# Antibody variants against a ribonuclease P protein

The target was the ribonuclease P protein component from the Nitrospinae/Tectomicrobia group.

Target sequence: MRIRRGAEFALVLRKGRKRGNPLFTLHILRTEGAAVRLGVIASRGAGGAVQRNRAKRLLREAFRRLRPGLPPGLDMVAVAKRPLAEAGLSDVEGALRDALDRSGR

Starting antibody Fv, with its heavy chain (HC) and light chain (LC) each numbered sequentially: VH: QVQLVQSGAEVKKPGASVKVSCKAFGYTFTDYLMHWVRQAPGQGLEWVGWIVIFIDLTKYAQKFQGRVTMTRDTSISTAYMELSRLRSDDTAVYYCARDDNDIVFDVMAVWGQGTMVTVSS VL: DIQMTQSPSSVSASVGDRVTIACRASQDIDLGLNWYQQRPGKAPQLLIYAADELNSGVPSRFSGSGSGTDFTLTINSLQPEDFATYYCQQIDDYPLTFGGGTKLEIK

Predicted complex (target, then binder):
């Protein structure tokens, strides 16, 4: 369940609620559909190619673990930061859960 | 306003340890990463490491690995850096510096006032 | 470690002058470079991040440029308050290393 189109990324980045932490910035946009989707941006700010690929894997796997418990109608974009590649999966899952819990308020 | 207030100057003998504190004001302490940077008298800046506050994840410069420990107490919004087995070339001003969650590149956006640590025999 | 070389180590200039400070990385760091200003007796302050992005509240007379290995900080129309030491910092790989600094003295 992945955002793949540039226009979709831009909409979430422009209109979504923003929640930052040291590992990533999460943009969250509520939608009318049932889908829960995540797009991941890992630019050079997230490190070199190896670090960027690890960051994407960690975010996507953490999202997969959390998605069953999320309400329907969410488009999200996570913008990876350099420290993310130094973290473990449980750390990333915890950070993602925290960002989503704050958004529900 | 966002502010970092550090503990006072310390004088130590070689072989001792020092623990510098950095108290955060005006923001949610657990949402950020804290860097530690030092500056020997008349010298440039040297990165010591960082701590991600909310999950106690640390990264240290290799030269300090084994001698530095970064911790925090979230109940009082305070970060700590402890440096052990001190030697004279550890004499420096030690700064804490908070990142900026709106900037995807690592930055040291907000700085404490610095803590002078003098190591003399 | 990535070594950061600043030049010159010091410069004297007059109010109103244009000053350019160079920073060279020992390997390609893309845009992973920050600039800090440190006034005497004070903590550093972030001026520029990502090579050319001006930090909030920084006067427009400051600008950054470059990518890869060669970077420049430029101060247009130098002011008395710009008397300080300037540091570049790479953030591409750990440890996050700083340049040796450039001390700017106002004539």
């Amino acid at each position: 369940m992945r955002i793949r189109r540039g226009a979709e990324f831009a909409l979430v980045l422009r209109k979504g609620r923003k929640r930052g932490n040291p590992l990533f910035t999460l943009h969250i946009l509520r939608t009318e559909g049932a889908a829960v989707r995540l797009g991941v941006i890992a630019s050079r700010g997230a490190g070199g190619a190896v670090q960027r690929n690890r960051a994407k894997r960690l975010l996507r796997e953490a999202f997969r673990r959390l998605r069953p418990g999320l309400p329907p109608g969410l488009d999200m974009v996570a913008v990876a930061k350099r420290p993310l590649a130094e973290a473990g999966l449980s750390d990333v899952e915890g950070a993602l859960r925290d960002a989503l819990d704050r958004s529900g308020r | 306003q966002v502010q970092l207030v550090q503990s006072g100057a310390e004088v130590k003998k070689p072989g001792a340890s020092v623990k510098v504190s950095c108290k955060a004001f005006g923001y949610t302490f657990t949402d950020y990463l804290m860097h530690w940077v030092r500056q020997a008298p008349g010298q440039g800046l040297e990165w010591v490491g960082w701590i991600v506050i909310f999950i106690d994840l640390t990264k240290y410069a290799q030269k300090f690995q084994g001698r530095v420990t970064m911790t925090r107490d979230t109940s009082i919004s305070t970060a700590y850096m402890e440096l052990s087995r001190l030697r004279s070339d550890d004499t420096a001003v030690y700064y804490c510096a908070r990142d900026d969650n709106d900037i995807v590149f690592d930055v040291m956006a907000v700085w404490g006032q610095g803590t002078m640590v003098t190591v003399s025999s | 470690d990535i070594q950061m070389t600043q030049s010159p180590s010091s410069v004297s200039a007059s109010v109103g002058d244009r000053v350019t400070i160079a920073c060279r990385a020992s390997q390609d760091i893309d845009l992973g470079l920050n600039w800090y200003q440190q006034r005497p007796g004070k903590a550093p302050q972030l001026l520029i991040y990502a090579a050319d992005e001006l930090n909030s509240g920084v006067p427009s007379r400051f600008s950054g440029s470059g990518s890869g290995t060669d970077f420049t900080l430029t101060i247009n129309s130098l002011q008395p308050e710009d008397f300080a030491t300037y540091y570049c910092q790479q953030i591409d790989d750990y440890p996050l290393t700083f340049g040796g600094g450039t001390k700017l003295e106002i004539k």

Every structure and binding outcome here was predicted by computation, and none was measured.

1. Carrying HC N101G, the antibody was predicted to be a weaker binder than the starting design, which remained the incumbent. HC Asn101, in CDR-H3, had rested against target Gly20 and Asn21 and formed a backbone hydrogen bond with target Thr25. The mutant could not be placed reliably on the target. Glycine presumably gave up the side-chain packing and made the loop more flexible.

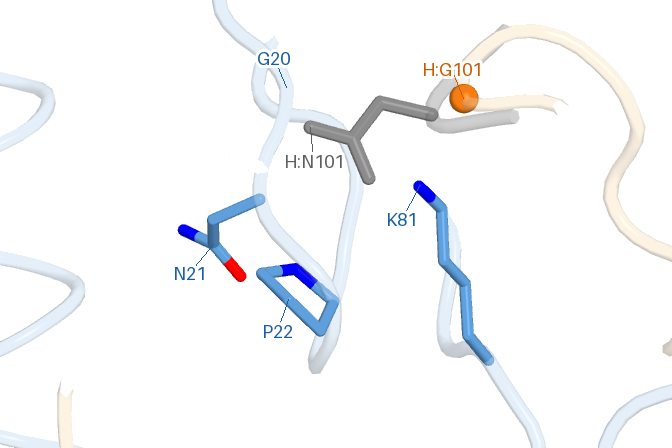
HC N101G with target Gly20, Asn21, Pro22 and Lys81; close-ups show the old side chain in gray, the new one in orange and target residues in blue. The close-ups each come from a single predicted structure, whose polar contacts are dashed; the text counts only contacts that most of the models share.

2. When HC L33V was introduced, the prediction was for much looser binding. HC Leu33, in CDR-H1, had lain against target Pro22 and Pro83, a nonpolar side chain spanning the rings of a loop proline and a helix proline. No dependable bound structure emerged for the mutant, but valine is a carbon shorter and branches next to the backbone, so it may have been the wrong shape to reach both.

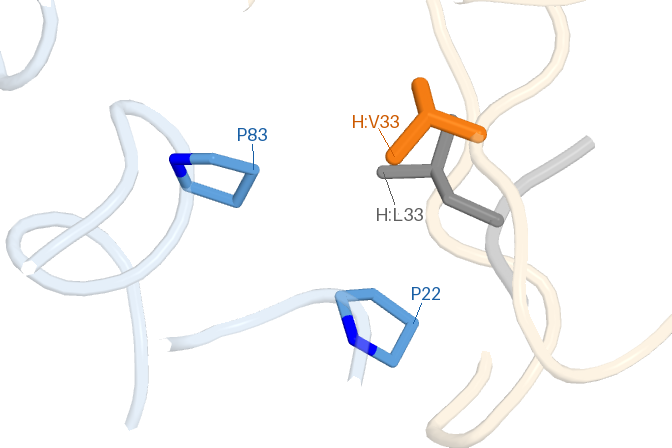
HC L33V with target Pro22 and Pro83.

3. The HC D106W mutant was predicted to underperform the incumbent by a wide margin. HC Asp106, in CDR-H3, had only grazed target Arg82 and Pro83, and the mutant's binding mode was uncertain. Tryptophan removed a negative charge near an arginine and added a large ring system where there may have been little room. Either change could have been responsible.

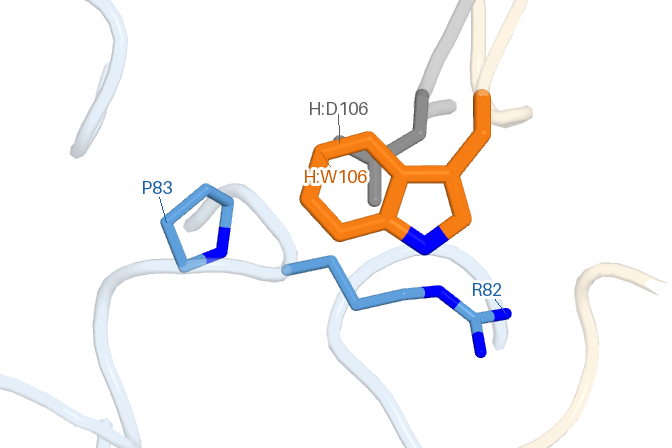
HC D106W with target Arg82 and Pro83.

4. Introducing HC W50L sharply decreased the predicted affinity. HC Trp50, in CDR-H2, had covered Pro83 and Glu86 on a target helix. Modeling did not settle on a position for the mutant. Leucine is also hydrophobic, so the loss suggested that this spot needed the broad, flat face of the indole ring as well as its nonpolar character.

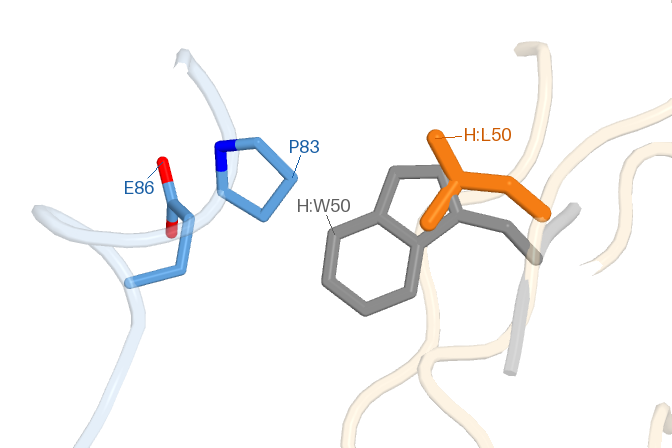
HC W50L with target Pro83 and Glu86.

5. With HC Y32I, the antibody was expected to be a weaker binder than the incumbent. This CDR-H1 residue brushed target Pro22 both as tyrosine and as isoleucine, so the contacts did not explain the drop. One possibility was that a flat ring supported the shape of the loop better than a branched aliphatic side chain did.

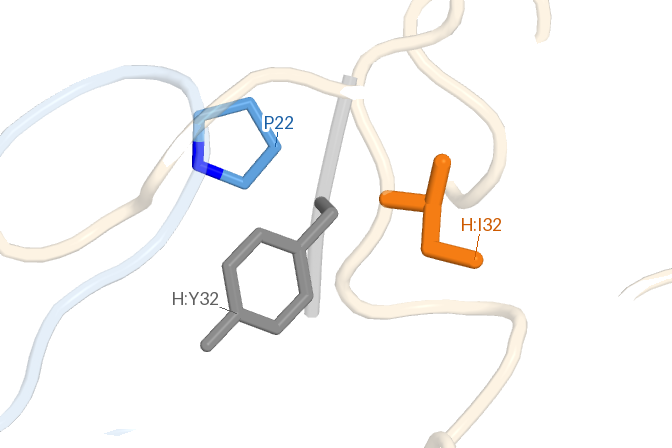
HC Y32I with target Pro22.

6. Once HC D31S was introduced, the modeled binding was tighter, and this mutant became the incumbent. HC Asp31, in CDR-H1, had held its negative charge close to that of target Asp98. Serine made only glancing contact with target Asn21 and Pro22. With so little new packing, the gain most likely came from relieving the repulsion while keeping a small, polar side chain.

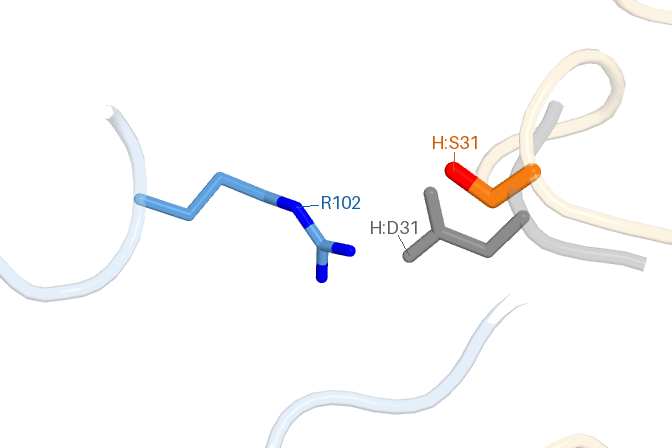
HC D31S with target Arg102.

7. In the calculations, HC I103Q fell far short of the incumbent. Both isoleucine and glutamine at this CDR-H3 position only skimmed target Lys81, but the neighbors changed: HC Asp99 lost its salt bridge to that lysine, and HC Asn101 gained a backbone hydrogen bond to it. The nonpolar isoleucine may have helped organize the loop, a role that its slight target contact would not reveal.

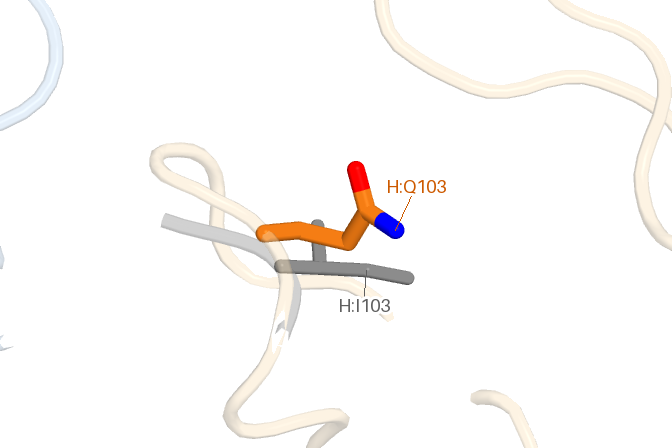
HC I103Q, with no target residue near enough to be drawn.

8. Introducing HC Y32H left the predicted affinity about unchanged, and the substitution was not kept. Histidine touched target Pro22 as lightly as tyrosine had. Since isoleucine had fared worse, this fitted a preference for a flat ring here. Elsewhere, the salt bridge from HC Asp99 to target Lys81 and the packing of HC Phe105 against target Gly45 disappeared, showing that a lost contact did not always carry a net cost.

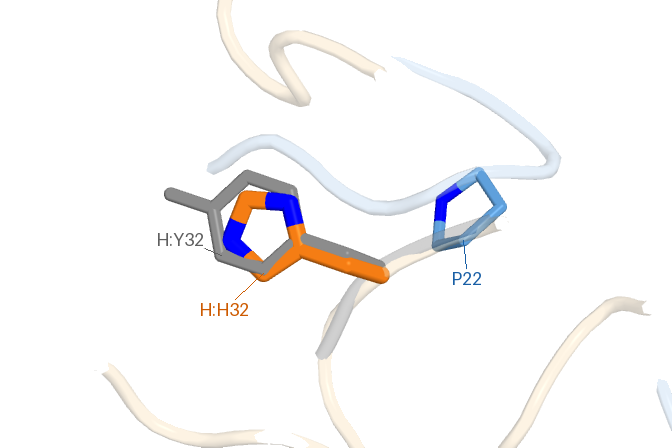
HC Y32H with target Pro22.

9. Carrying HC L33I, the antibody was predicted to be a far weaker binder than the incumbent. Leucine had bridged target Pro22 and Pro83, whereas the mutant yielded no trustworthy complex. Isoleucine matches leucine in size, so lost volume could not account for both this result and that of valine. Both replacements branch at the beta carbon, which pointed to side-chain shape as the likely problem.

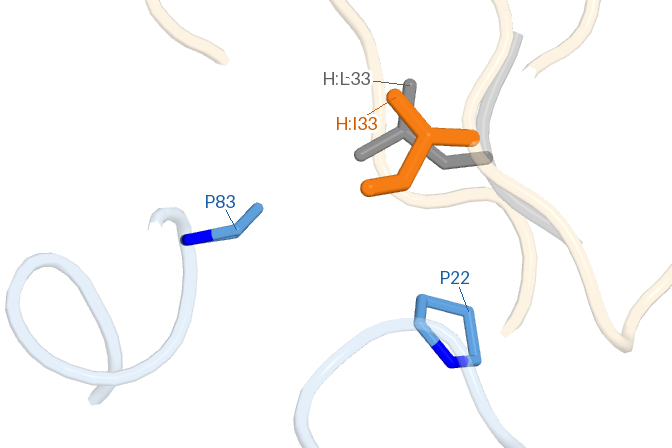
HC L33I with target Pro22 and Pro83.

10. When LC L96F went in, the predicted binding tightened, and the substitution joined HC D31S in the incumbent. LC Leu96, in CDR-L3, had made no lasting contact with the target, while phenylalanine packed against target Arg82. That arginine also gained a salt bridge with HC Asp106 and a backbone hydrogen bond with LC Ile91, though it lost its salt bridge with LC Asp93. Aromatic rings pair well with arginine's flat, charged group, and this one may have settled it between the two chains.

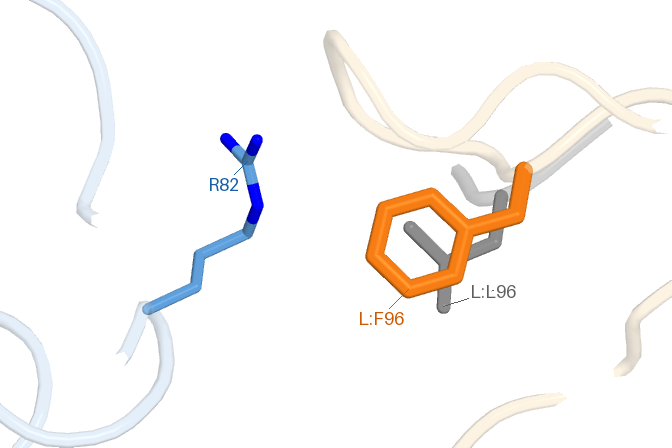
LC L96F with target Arg82.

11. The HC D99L mutant was computed to underperform the incumbent badly. HC Asp99, in CDR-H3, had formed a salt bridge with target Lys81, and leucine found no consistent partner. Backbone hydrogen bonds from HC Asp100 to target Lys81 and from HC Asn101 to target Thr25 also vanished, as did the packing of HC Asn101 against target Gly20. The aspartate appeared both to complement the lysine and to position the adjoining stretch of loop.

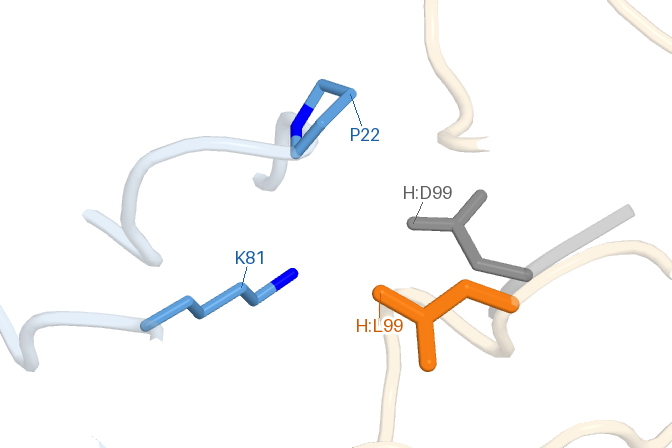
HC D99L with target Pro22 and Lys81.

12. Introducing LC Y94D greatly decreased the expected affinity. LC Tyr94, in CDR-L3, had leaned on target Arg82, but aspartate kept no stable contact. New packing of HC Val52 against target Pro83 and a backbone hydrogen bond from HC Asp102 to target Lys18 did not compensate. An acid might seem a natural partner for arginine, but this one probably lacked the reach and surface of the ring.

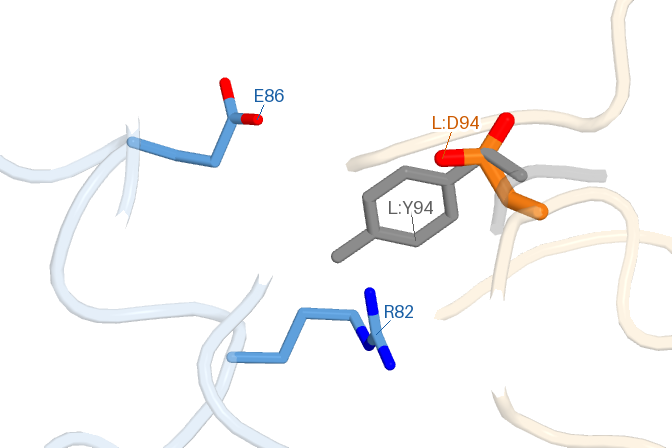
LC Y94D with target Arg82 and Glu86.

13. With HC D99F, the antibody was predicted to be a weaker binder than the incumbent. Phenylalanine replaced the salt bridge to target Lys81 with packing against the same residue. The backbone hydrogen bonds from HC Asp100 to target Lys81 and from HC Asn101 to target Thr25 were again lost, along with the packing of HC Asp106 against target Arg82. The ring's contact may explain why it cost less than leucine, but neither nonpolar residue matched the acid.

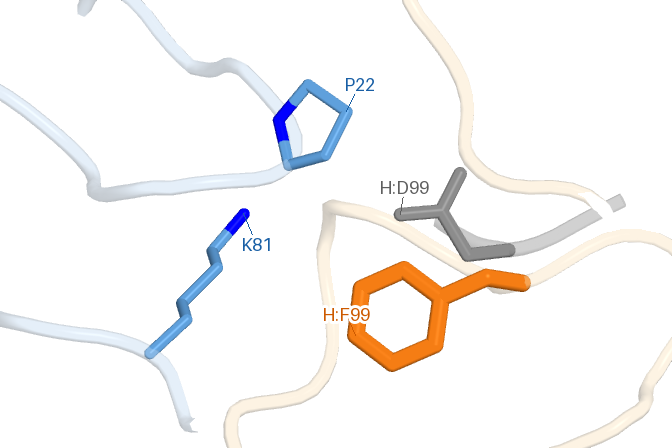
HC D99F with target Pro22 and Lys81.

14. When HC V52L was introduced, the modeled binding became much looser. Like valine, leucine at this CDR-H2 position sat against target Pro22 and Leu23. However, HC Ile55 no longer packed against target Leu23, and HC Asp99 lost its salt bridge with target Lys81. That bridge had been lost without penalty in HC Y32H, so a likelier explanation was that the longer side chain crowded a snug site and displaced its neighbors.

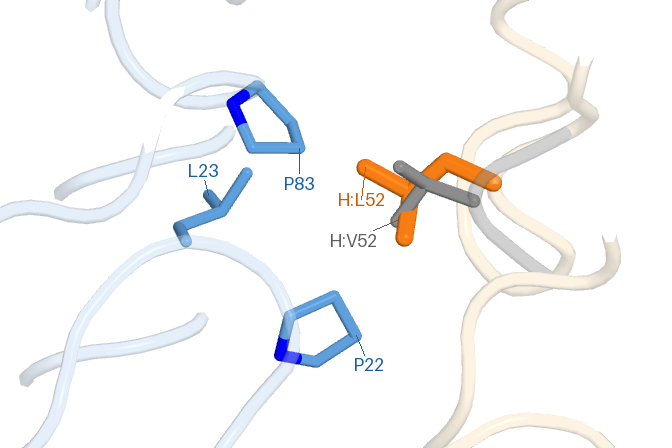
HC V52L with target Pro22, Leu23 and Pro83.

15. The LC G32L mutant was predicted to outperform the incumbent, and took its place. LC Gly32, in CDR-L1, had had no persistent target contact, whereas leucine reached Arg44 and Gly45 on a target helix, apparently filling unused space. CDR-H3 adjusted too. HC Asp102 and HC Ile103 gained backbone hydrogen bonds to target Lys18 and Lys81, respectively, and target Thr25 exchanged its hydrogen bond with HC Asn101 for packing with HC Val104. These shifts may have contributed to the gain.

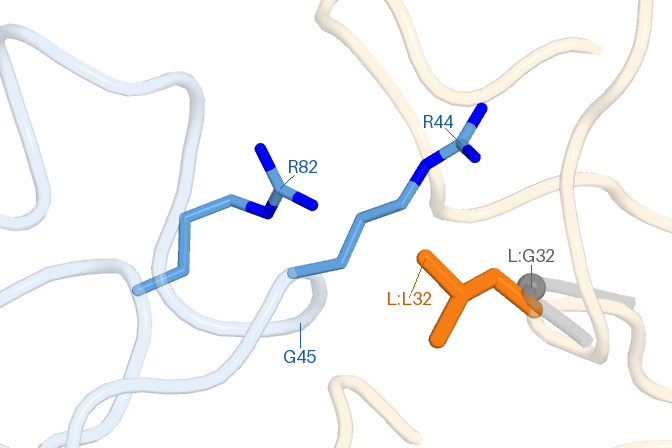
LC G32L with target Arg44, Gly45 and Arg82.

16. Introducing LC I91G left the computed affinity essentially unchanged, so the incumbent stayed. This CDR-L3 position formed a backbone hydrogen bond with target Arg82 both before and after. Such a bond needs no side chain on the antibody's part, which probably explained why isoleucine was dispensable. The salt bridge between HC Asp99 and target Lys81 dropped out, again without an evident net cost.

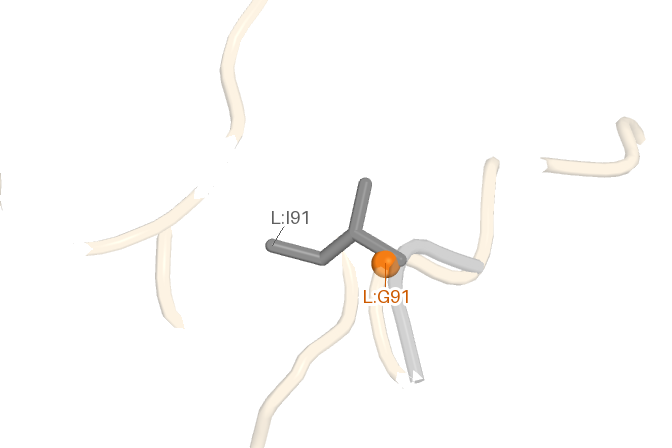
LC I91G, with no target residue near enough to be drawn.

17. Carrying LC N55H, the antibody was expected to be no different a binder from the incumbent, which was retained. Neither asparagine nor histidine at this CDR-L2 position engaged the target consistently. The site seemed to lie outside the working interface, where exchanging one polar side chain for another had little to disturb.

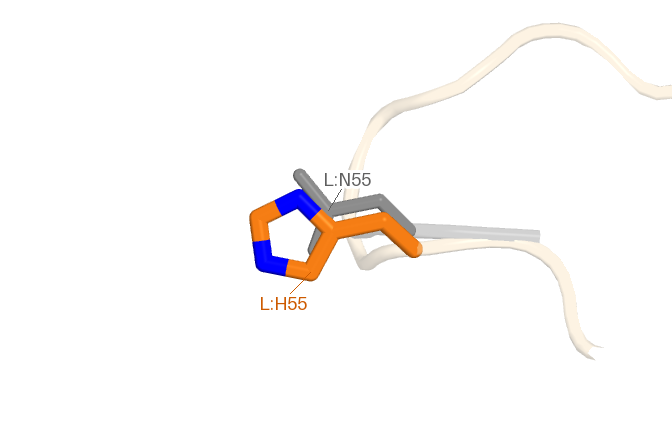
LC N55H, with no target residue near enough to be drawn.

18. When LC D28Q was introduced, the predicted binding held steady, and the substitution was not carried forward. Both aspartate and glutamine at this CDR-L1 position made a backbone hydrogen bond with target Arg44. The negative charge therefore seemed to add little, even beside an arginine.

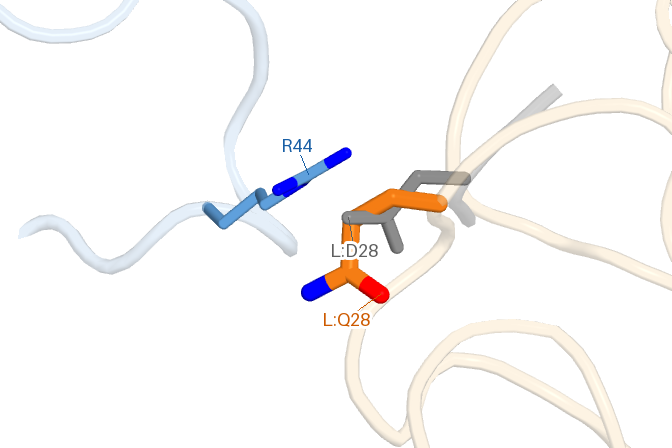
LC D28Q with target Arg44.

The best design overall was HC D31S + LC G32L + LC L96F. It was predicted to bind far better than the starting design, and its interface was modeled with confidence.

Final sequence: VH: QVQLVQSGAEVKKPGASVKVSCKAFGYTFTSYLMHWVRQAPGQGLEWVGWIVIFIDLTKYAQKFQGRVTMTRDTSISTAYMELSRLRSDDTAVYYCARDDNDIVFDVMAVWGQGTMVTVSS VL: DIQMTQSPSSVSASVGDRVTIACRASQDIDLLLNWYQQRPGKAPQLLIYAADELNSGVPSRFSGSGSGTDFTLTINSLQPEDFATYYCQQIDDYPFTFGGGTKLEIK

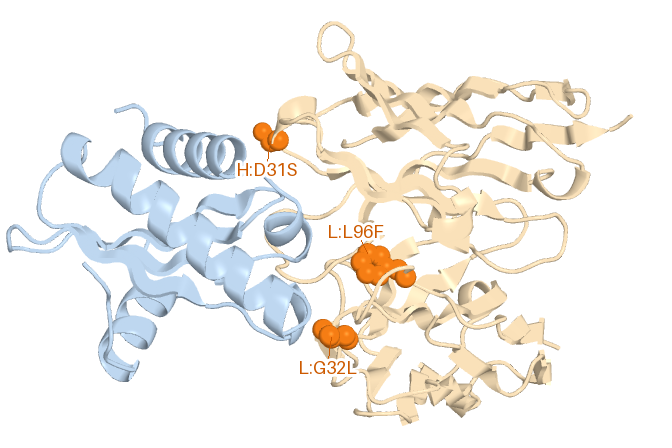
The whole final complex, with the target in pale blue, the antibody in pale orange and the side chains that differ from the start as orange spheres.

The predictions favored a binder that surrounded the target's basic residues with both packing surfaces and well-placed acids. Target Arg82 was best served by aromatic rings at LC 94 and LC 96, with aspartate at HC 106. Target Arg44 took a leucine at LC 32 alongside a salt bridge from LC Asp92. Opposite target Lys81, aspartate at HC 99 was preferred to either nonpolar replacement, although the salt bridge itself was not always needed.

Around target Pro22 and Pro83, they favored closely fitted hydrophobic side chains: leucine at HC 33, tryptophan at HC 50 and the compact valine at HC 52. Supporting preferences were a small neutral residue at HC 31, a flat ring at HC 32, asparagine at HC 101 against the target's strand, and isoleucine at HC 103. LC 28 and LC 91, which made backbone hydrogen bonds, tolerated the substitutions tried, as did LC 55.

The changes to avoid, by these predictions, were an acid near target Asp98, beta branching at HC 33, extra bulk at HC 52 or HC 106, glycine at HC 101, a polar replacement at HC 103, and the loss of the acid at HC 99 or of the rings at HC 50 and LC 94.